Scientist: An arginine on one of the target's helices meets both the framework and a loop of our starting nanobody. The target is a VRR-NUC domain-containing protein, or possibly one domain of it.

Its sequence is: MTYAKRVDLNHQEVVKTLRLLGASVFDASRMGLGFPDLVVGYKQKTVLVEIKSSEQKKFTQAQLKFMENWNGSTVIRINDVEGAIRLIKVLDM

The nanobody starts as: DVQLVESGGGLVQPGGSLRLSCAASESTLSLYDMAWYRQGPGEQRELVAVIWTSGKTNYADSVKGRFTISRDNAKNMVYLLMSNLRPEDTAVYYCNRLTSGPWGQGTQVTVSS

The predicted pose of the binder on its target:
Amino acid sequence: MTYAKRVDLNHQEVVKTLRLLGASVFDASRMGLGFPDLVVGYKQKTVLVEIKSSEQKKFTQAQLKFMENWNGSTVIRINDVEGAIRLIKVLDM
Amino acid sequence: DVQLVESGGGLVQPGGSLRLSCAASESTLSLYDMAWYRQGPGEQRELVAVIWTSGKTNYADSVKGRFTISRDNAKNMVYLLMSNLRPEDTAVYYCNRLTSGPWGQGTQVTVSS
């Protein structure tokens, strides 16, 4: 299994987990310009989510610039399925 | 690697107060939503408080009105001020990035008379 396929599978598993837990997920990963990977809706809340394949991966300069200029909901970092579960728990607070 | 180091725990009587601290060694905390979790004996970690990058905060119902989460981005620090402590607040307290990152060793809080 190549690195690119493993990253694609992680992305897919994160999206699948969020949906199984009751979230609406719009995959925006092809938008470019530093826009986050996902728009996630849950219990009348909307958040932007960036999927990073590991804890060590940094935001790109485009992503940092997007976040600097963004006055909406925060951009939430998720690495994996466990992070997706934690996000739903946060949104349930 | 990002390292988060919790401190400030200890033994305190019911009704007492403690301030927990969380220091990041290599990251800019201003980029991350941060949280405090706690884990009592034989229990799963539970979310206690959240501070968003916007500065907005959220709390578990069990601690609302008694705990205050805050951050100092210039010092790369997150805090949890705990007031009116109860025996059921006894736990190991962990700070973490809200939805990612490895767990540190935590800091023990023990509330007993």
């Amino acid at each position: 299994m190549t690195y690119a396929k493993r990253v694609d599978l992680n992305h897919q598993e994160v999206v699948k987990t969020l949906r199984l837990l009751g979230a609406s997920v719009f995959d925006a990963s092809r938008m470019g310009l530093g826009f986050p990977d996902l728009v996630v809706g849950y219990k009348q809340k909307t958040v932007l989510v960036e999927i990073k394949s590991s804890e060590q991966k940094k935001f790109t300069q485009a992503q940092l610039k997007f976040m600097e200029n963004w006055n909406g909901s925060t951009v939430i970092r998720i690495n994996d399925v466990e992070g997706a579960i934690r996000l739903i728990k946060v949104l349930d607070m | 690697d990002v390292q988060l180091v919790e401190s400030g725990g200890g033994l305190v009587q019911p009704g007492g107060s403690l301030r927990l601290s969380c220091a990041a060694s290599e990251s800019t905390l201003s980029l991350y939503d941060m949280a405090w979790y706690r884990q009592g004996p034989g229990e799963q970690r539970e979310l206690v408080a959240v501070i968003w990058t916007s500065g907005k905060t959220n709390y578990a119902d069990s601690v609302k009105g008694r705990f205050t989460i805050s951050r100092d981005n210039a010092k790369n620090m997150v805090y949890l001020l705990m007031s009116n402590l109860r025996p059921e607040d006894t736990a190991v307290y962990y700070c973490n990035r809200l939805t990612s990152g490895p767990w540190g060793q935590g800091t023990q809080v023990t509330v007993s008379s």

How do they fit together?

Colleague: Every structure and binding effect here is computed, not measured. Numbering is sequential along each chain, with no antibody scheme. That arginine, Arg86, meets the binder's Tyr37, Trp103 and CDR3. The binder's Leu47, Val50, Trp52 and Asn58 cover a hydrophobic patch formed by the target's Ile76, Val90 and Met93. Each round is compared with the reference, the best design so far.

Scientist: Is S100R, in CDR3, predicted to outperform the starting design?

Colleague: No, it underperforms badly. Ser100 only grazes the target's Glu55, Arg77, Asn79 and Arg86, and the variant has no reliable pose. A positive charge near two target arginines is plausibly repelled.

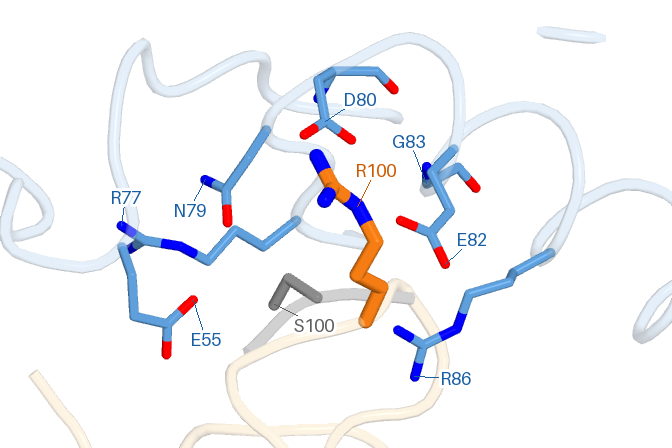
S100R is laid onto the earlier pose near the target's Arg77 and Arg86, with the old side chain gray, the new one orange and target residues blue. In every panel, a dashed line is a polar contact in that particular model; only those that persist from model to model count as bonds in the text.

Scientist: Would L98N/T99F, also in CDR3, make predicted binding worse or better?

Colleague: Worse. Leu98 lies against the target's Val90, while Thr99 touches Ile76, Arg86 and Leu87 and hydrogen-bonds to the Arg77 backbone. The variant cannot be placed with confidence. Losing either the hydrophobic leucine or the threonine hydroxyl could be responsible.

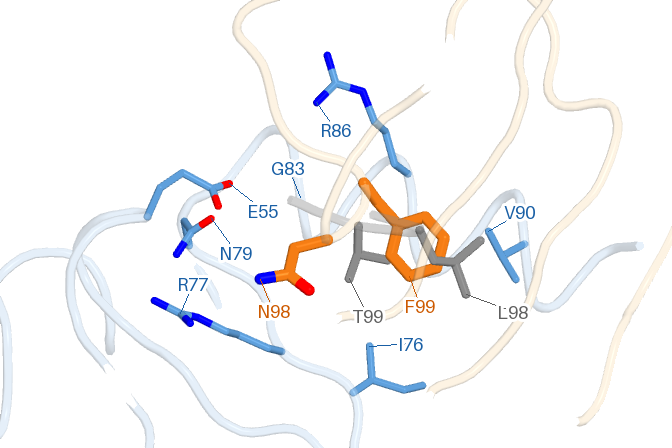
L98N/T99F is shown with the target's Ile76, Arg77, Arg86 and Val90.

Scientist: Does the model have the binder binding better with D33R, in CDR1?

Colleague: No, far worse. Asp33 hydrogen-bonds to the target's Thr74, and no dependable pose emerges with arginine. A long, positive side chain probably cannot replace that short acceptor.

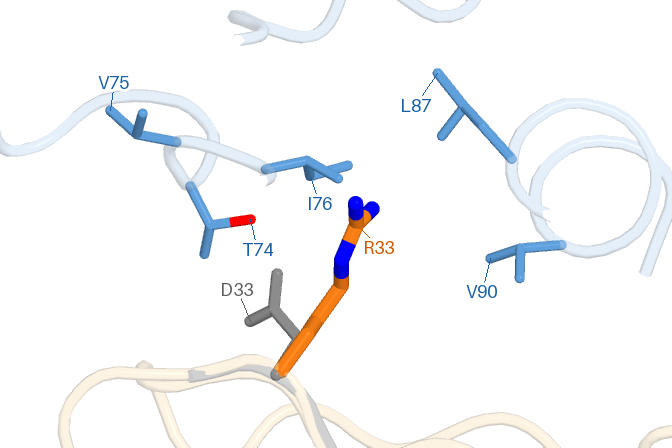
D33R is laid onto the earlier pose near the target's Thr74 and Ile76.

Scientist: What would you anticipate from P102Y, at the end of CDR3?

Colleague: Essentially no change in predicted binding. Tyrosine rests against the target's Glu55, as proline does. The binder's Asn96, Arg97 and Trp103 lose contacts with Arg86, while Thr99 gains a backbone hydrogen bond to it. We keep the starting design.

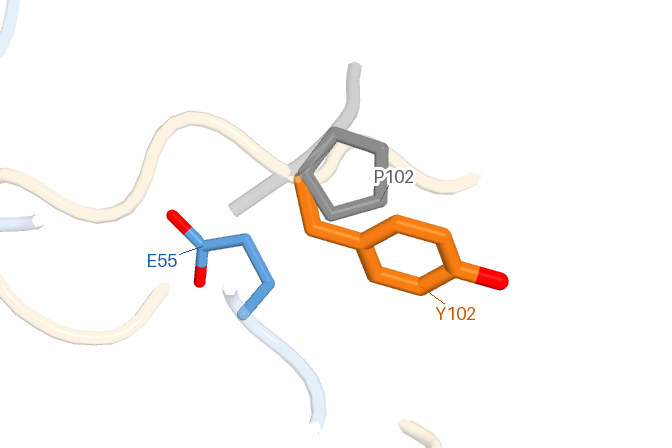
P102Y is shown beside the target's Glu55.

Scientist: Is the target expected to be bound less tightly after L31K, in CDR1?

Colleague: No, more tightly, so this becomes the reference. Leu31 touches the target's Leu64, whereas lysine has no lasting partner, and the binder's Trp52 loses contact with Ile76. The contacts don't explain the gain.

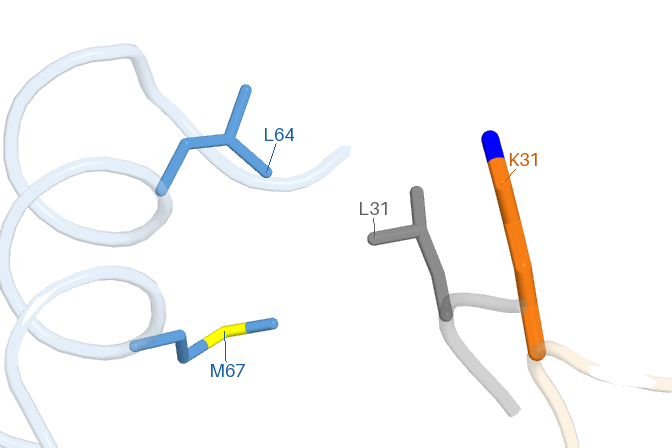
L31K is shown with the target's Leu64 and Met67.

Scientist: If we make W52F/G101N, do we lose predicted affinity?

Colleague: Yes, it falls steeply, and the pose becomes uncertain. Trp52 in CDR2 covers the target's Val90, and the Gly101 backbone in CDR3 hydrogen-bonds to Glu55. A smaller ring may cover too little, or the loop may need glycine's flexibility. This pair cannot tell us which.

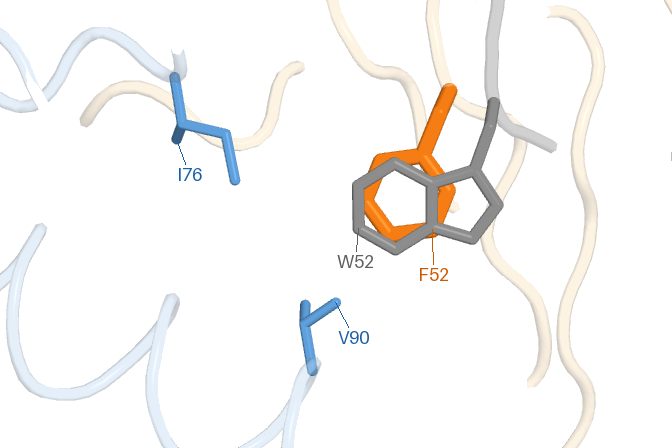
W52F is shown with the target's Ile76 and Val90.

Scientist: Does T53S/S100E outperform the reference in the predictions?

Colleague: Yes, it outperforms, and both substitutions carry forward. In CDR2, Ser53 gives up threonine's hydrogen bond to the target's Thr74. In CDR3, Glu100 turns serine's glancing contact into a salt bridge with Arg77. Several hydrogen bonds to Arg86 go, while the binder's Val50 gains contact with Val90 and Leu98 with Ile76. Charge pairing is an appealing explanation, given how arginine fares at 100, but neither substitution is tested alone.

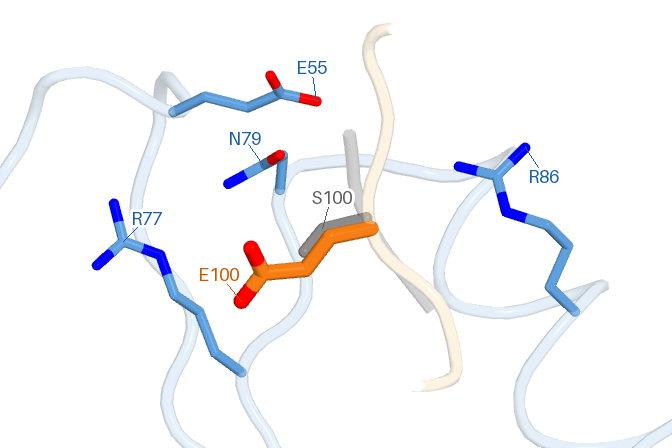
S100E is shown with the target's Glu55, Arg77, Asn79 and Arg86.

Scientist: Would D33N make modelled binding worse or better?

Colleague: Much worse. Asparagine is nearly aspartate's size, yet it loses the hydrogen bond to the target's Thr74 and finds no stable replacement. The new Val50 and Leu98 contacts also go. With arginine faring badly too, I infer that the carboxylate itself matters.

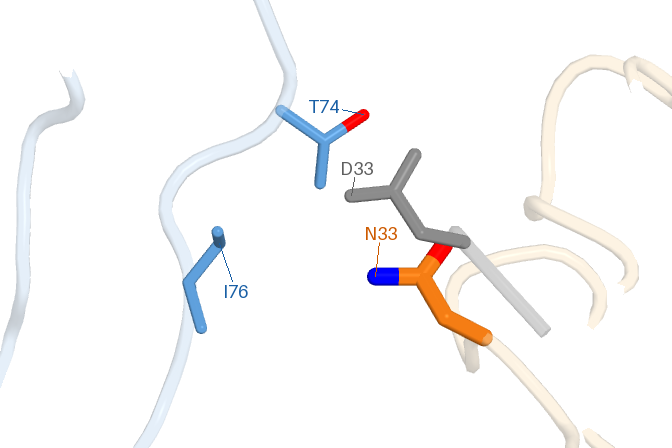
D33N is shown with the target's Thr74 and Ile76.

Scientist: Is binding predicted to be better with L98F/T99N?

Colleague: No, far worse. Phe98 trades leucine's contact with the target's Ile76 for Arg86 and Leu87, keeping Val90. Asn99 still bonds to the Arg77 backbone but leaves Arg86 and Leu87 for Asn79. The binder shifts, and its Asp33 lets go of Thr74. Perhaps these larger side chains fit only by displacing other contacts.

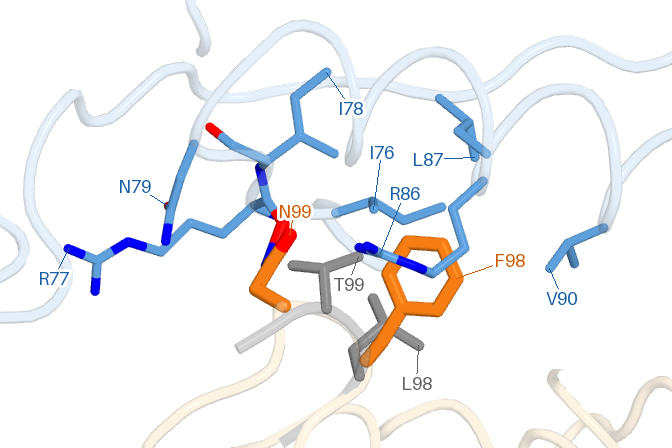
L98F/T99N is shown with the old binder laid onto the new pose, near the target's Ile76, Arg77, Arg86 and Val90.

Scientist: What would you anticipate from P102Y on the current reference?

Colleague: A predicted improvement, and it carries forward. Proline leans on the target's Glu55, whereas tyrosine only brushes Glu55 and Asn79, but the neighbouring Gly101 gains a backbone hydrogen bond to Asn79. Removing proline may let the loop settle differently. The same substitution is neutral in the starting design, so context matters.

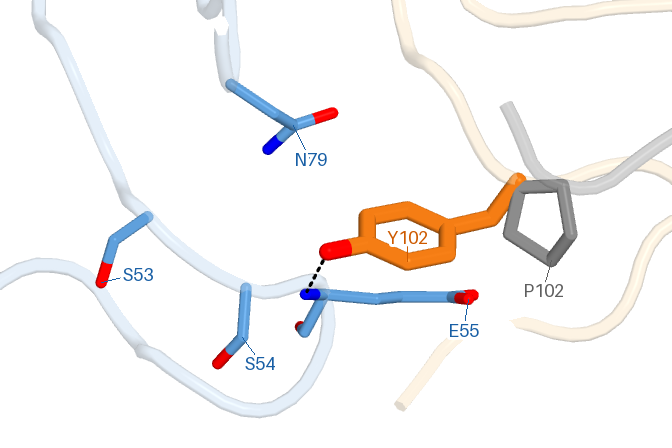
P102Y is shown with the target's Glu55 and Asn79.

Scientist: Will the modelled target be bound less tightly after S53P/Y59R, both in CDR2?

Colleague: Yes, much less tightly, with no trustworthy pose. The binder's Ser53 and Tyr59 merely skim the target's Thr74 and Met93, respectively, so lost contacts explain little. Proline might distort the loop, or the added positive charge might be unwelcome.

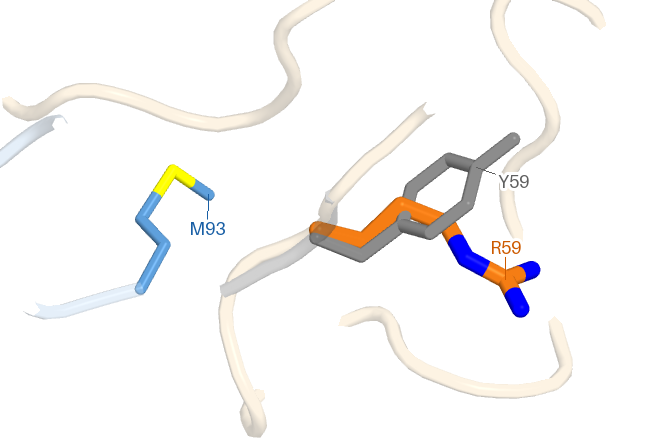
Y59R is laid onto the earlier pose near the target's Met93.

Scientist: If we revert with K31L, do we lose predicted affinity?

Colleague: No, affinity is kept. Either residue makes only marginal contact with the target's Thr74. Lys31 stays in the reference, but its earlier advantage doesn't show in this background.

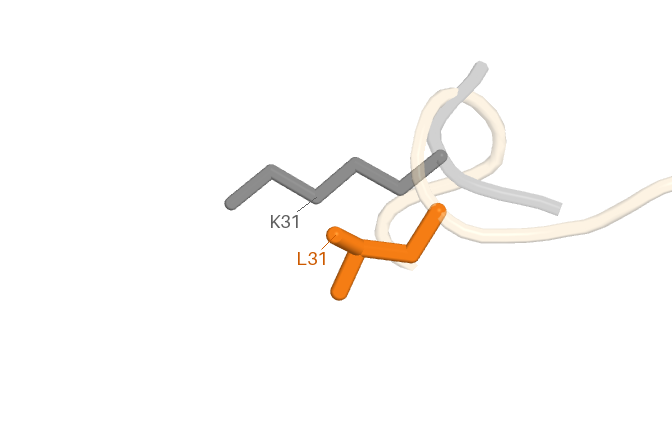
K31L is shown with no target residue close enough to be drawn.

Scientist: Is N58T/Y102R computed to outperform the reference?

Colleague: No, it underperforms by a wide margin. Asn58 in CDR2 sits against the target's Met93, which threonine scarcely reaches. Arg102 grazes Glu55 without forming a salt bridge and loses tyrosine's light touch on Asn79. The pose moves, and the binder's Val50 leaves Val90. Either substitution could be the cause.

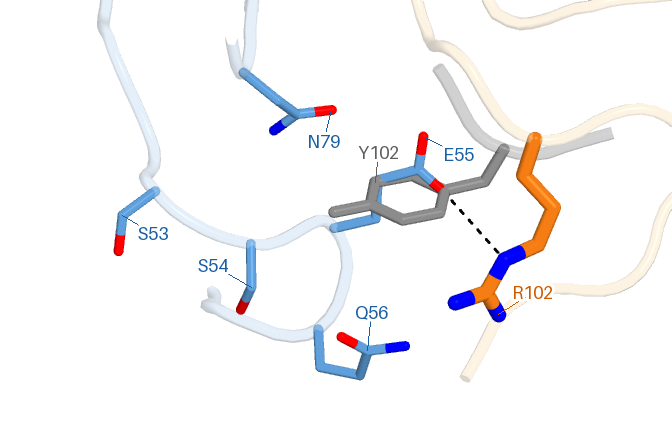
Y102R is shown with the target's Glu55, Gln56 and Asn79.

Scientist: Would Y59I make predicted binding worse or better?

Colleague: Neither, so the reference stands. Isoleucine, like tyrosine, is only just within reach of the target's Met93. The aromatic ring seems dispensable at this edge of the interface.

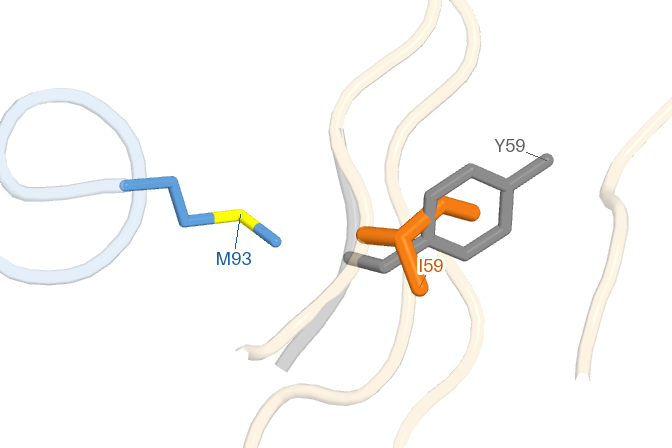
Y59I is shown beside the target's Met93.

Scientist: Does the binder bind better in the model with L98I/Y102H?

Colleague: No, about the same, and neither substitution is kept. Ile98 preserves leucine's contacts with the target's Ile76 and Val90, as suits a hydrophobic residue of equal size. His102 makes no consistent contact, and Gly101 loses its bond to Asn79. A new salt bridge between the binder's Asp1 and the target's Arg77 may compensate.

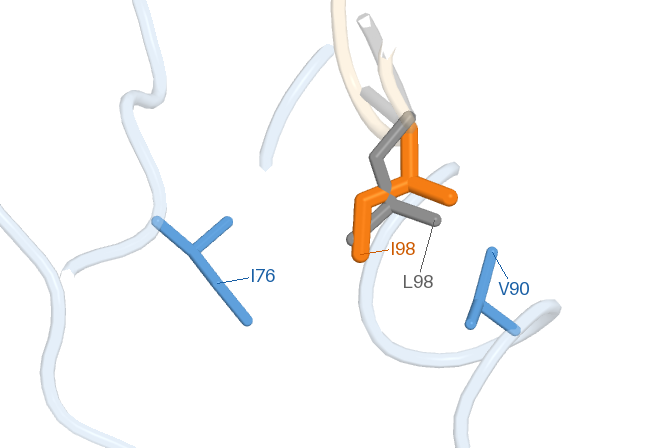
L98I is shown with the target's Ile76 and Val90.

Scientist: What would you anticipate from E100L/Y102P?

Colleague: A large predicted decline. Leu100 touches the target's Asn79 and bonds to Arg86 through its backbone, but cannot replace glutamate's salt bridge with Arg77. Pro102 hardly meets Glu55, and the binder's Asp33 loses Thr74. Earlier references accommodate proline at 102, so I suspect the missing glutamate, though restoring proline may add to the cost.

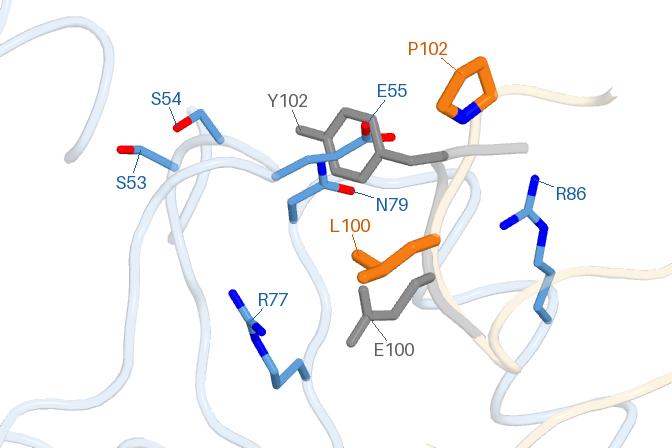
E100L/Y102P is shown with the target's Glu55, Arg77, Asn79 and Arg86.

Scientist: Which design is best overall?

Colleague: The one carrying L31K/T53S/S100E/P102Y. It is predicted to bind far better than the start, with moderate confidence in its interface.

Its sequence is: DVQLVESGGGLVQPGGSLRLSCAASESTLSKYDMAWYRQGPGEQRELVAVIWSSGKTNYADSVKGRFTISRDNAKNMVYLLMSNLRPEDTAVYYCNRLTEGYWGQGTQVTVSS

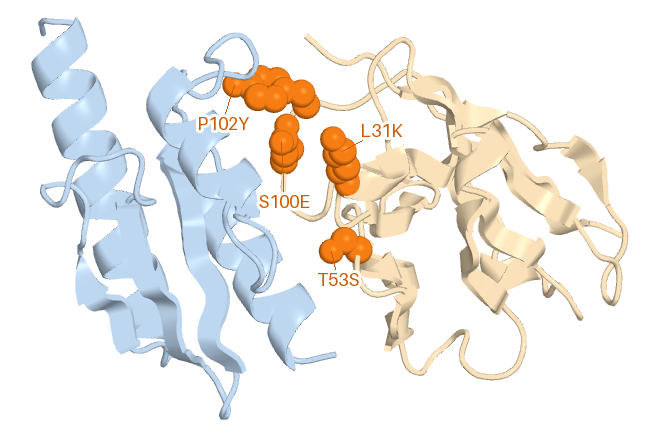
The final complex is shown with the target pale blue, the binder pale orange and the side chains that differ from the start as orange spheres.

Scientist: So what does this target want from a binder?

Colleague: The predictions favor two acidic residues on the binder: Asp33 to hydrogen-bond with the target's Thr74, and Glu100 to pair with its Arg77. They favor leucine or isoleucine at 98, against Ile76 and Val90, and a compact Thr99 that bonds to the Arg77 backbone and to Arg86. The evidence for 98, 99 and Glu100 comes from paired substitutions, so it is less direct.

The binder's Leu47, Val50, Trp52 and Asn58 cover Val90 and Met93, while Tyr37 and Trp103 lie against Arg86. Gly101 followed by Tyr102 lets the backbone reach Asn79, although tyrosine's benefit depends on context. Positions 31 and 59 look more forgiving.

The predictions argue against arginine at 33 or 100, against neutralizing Asp33 even with asparagine, and against enlarging 98 and 99 together.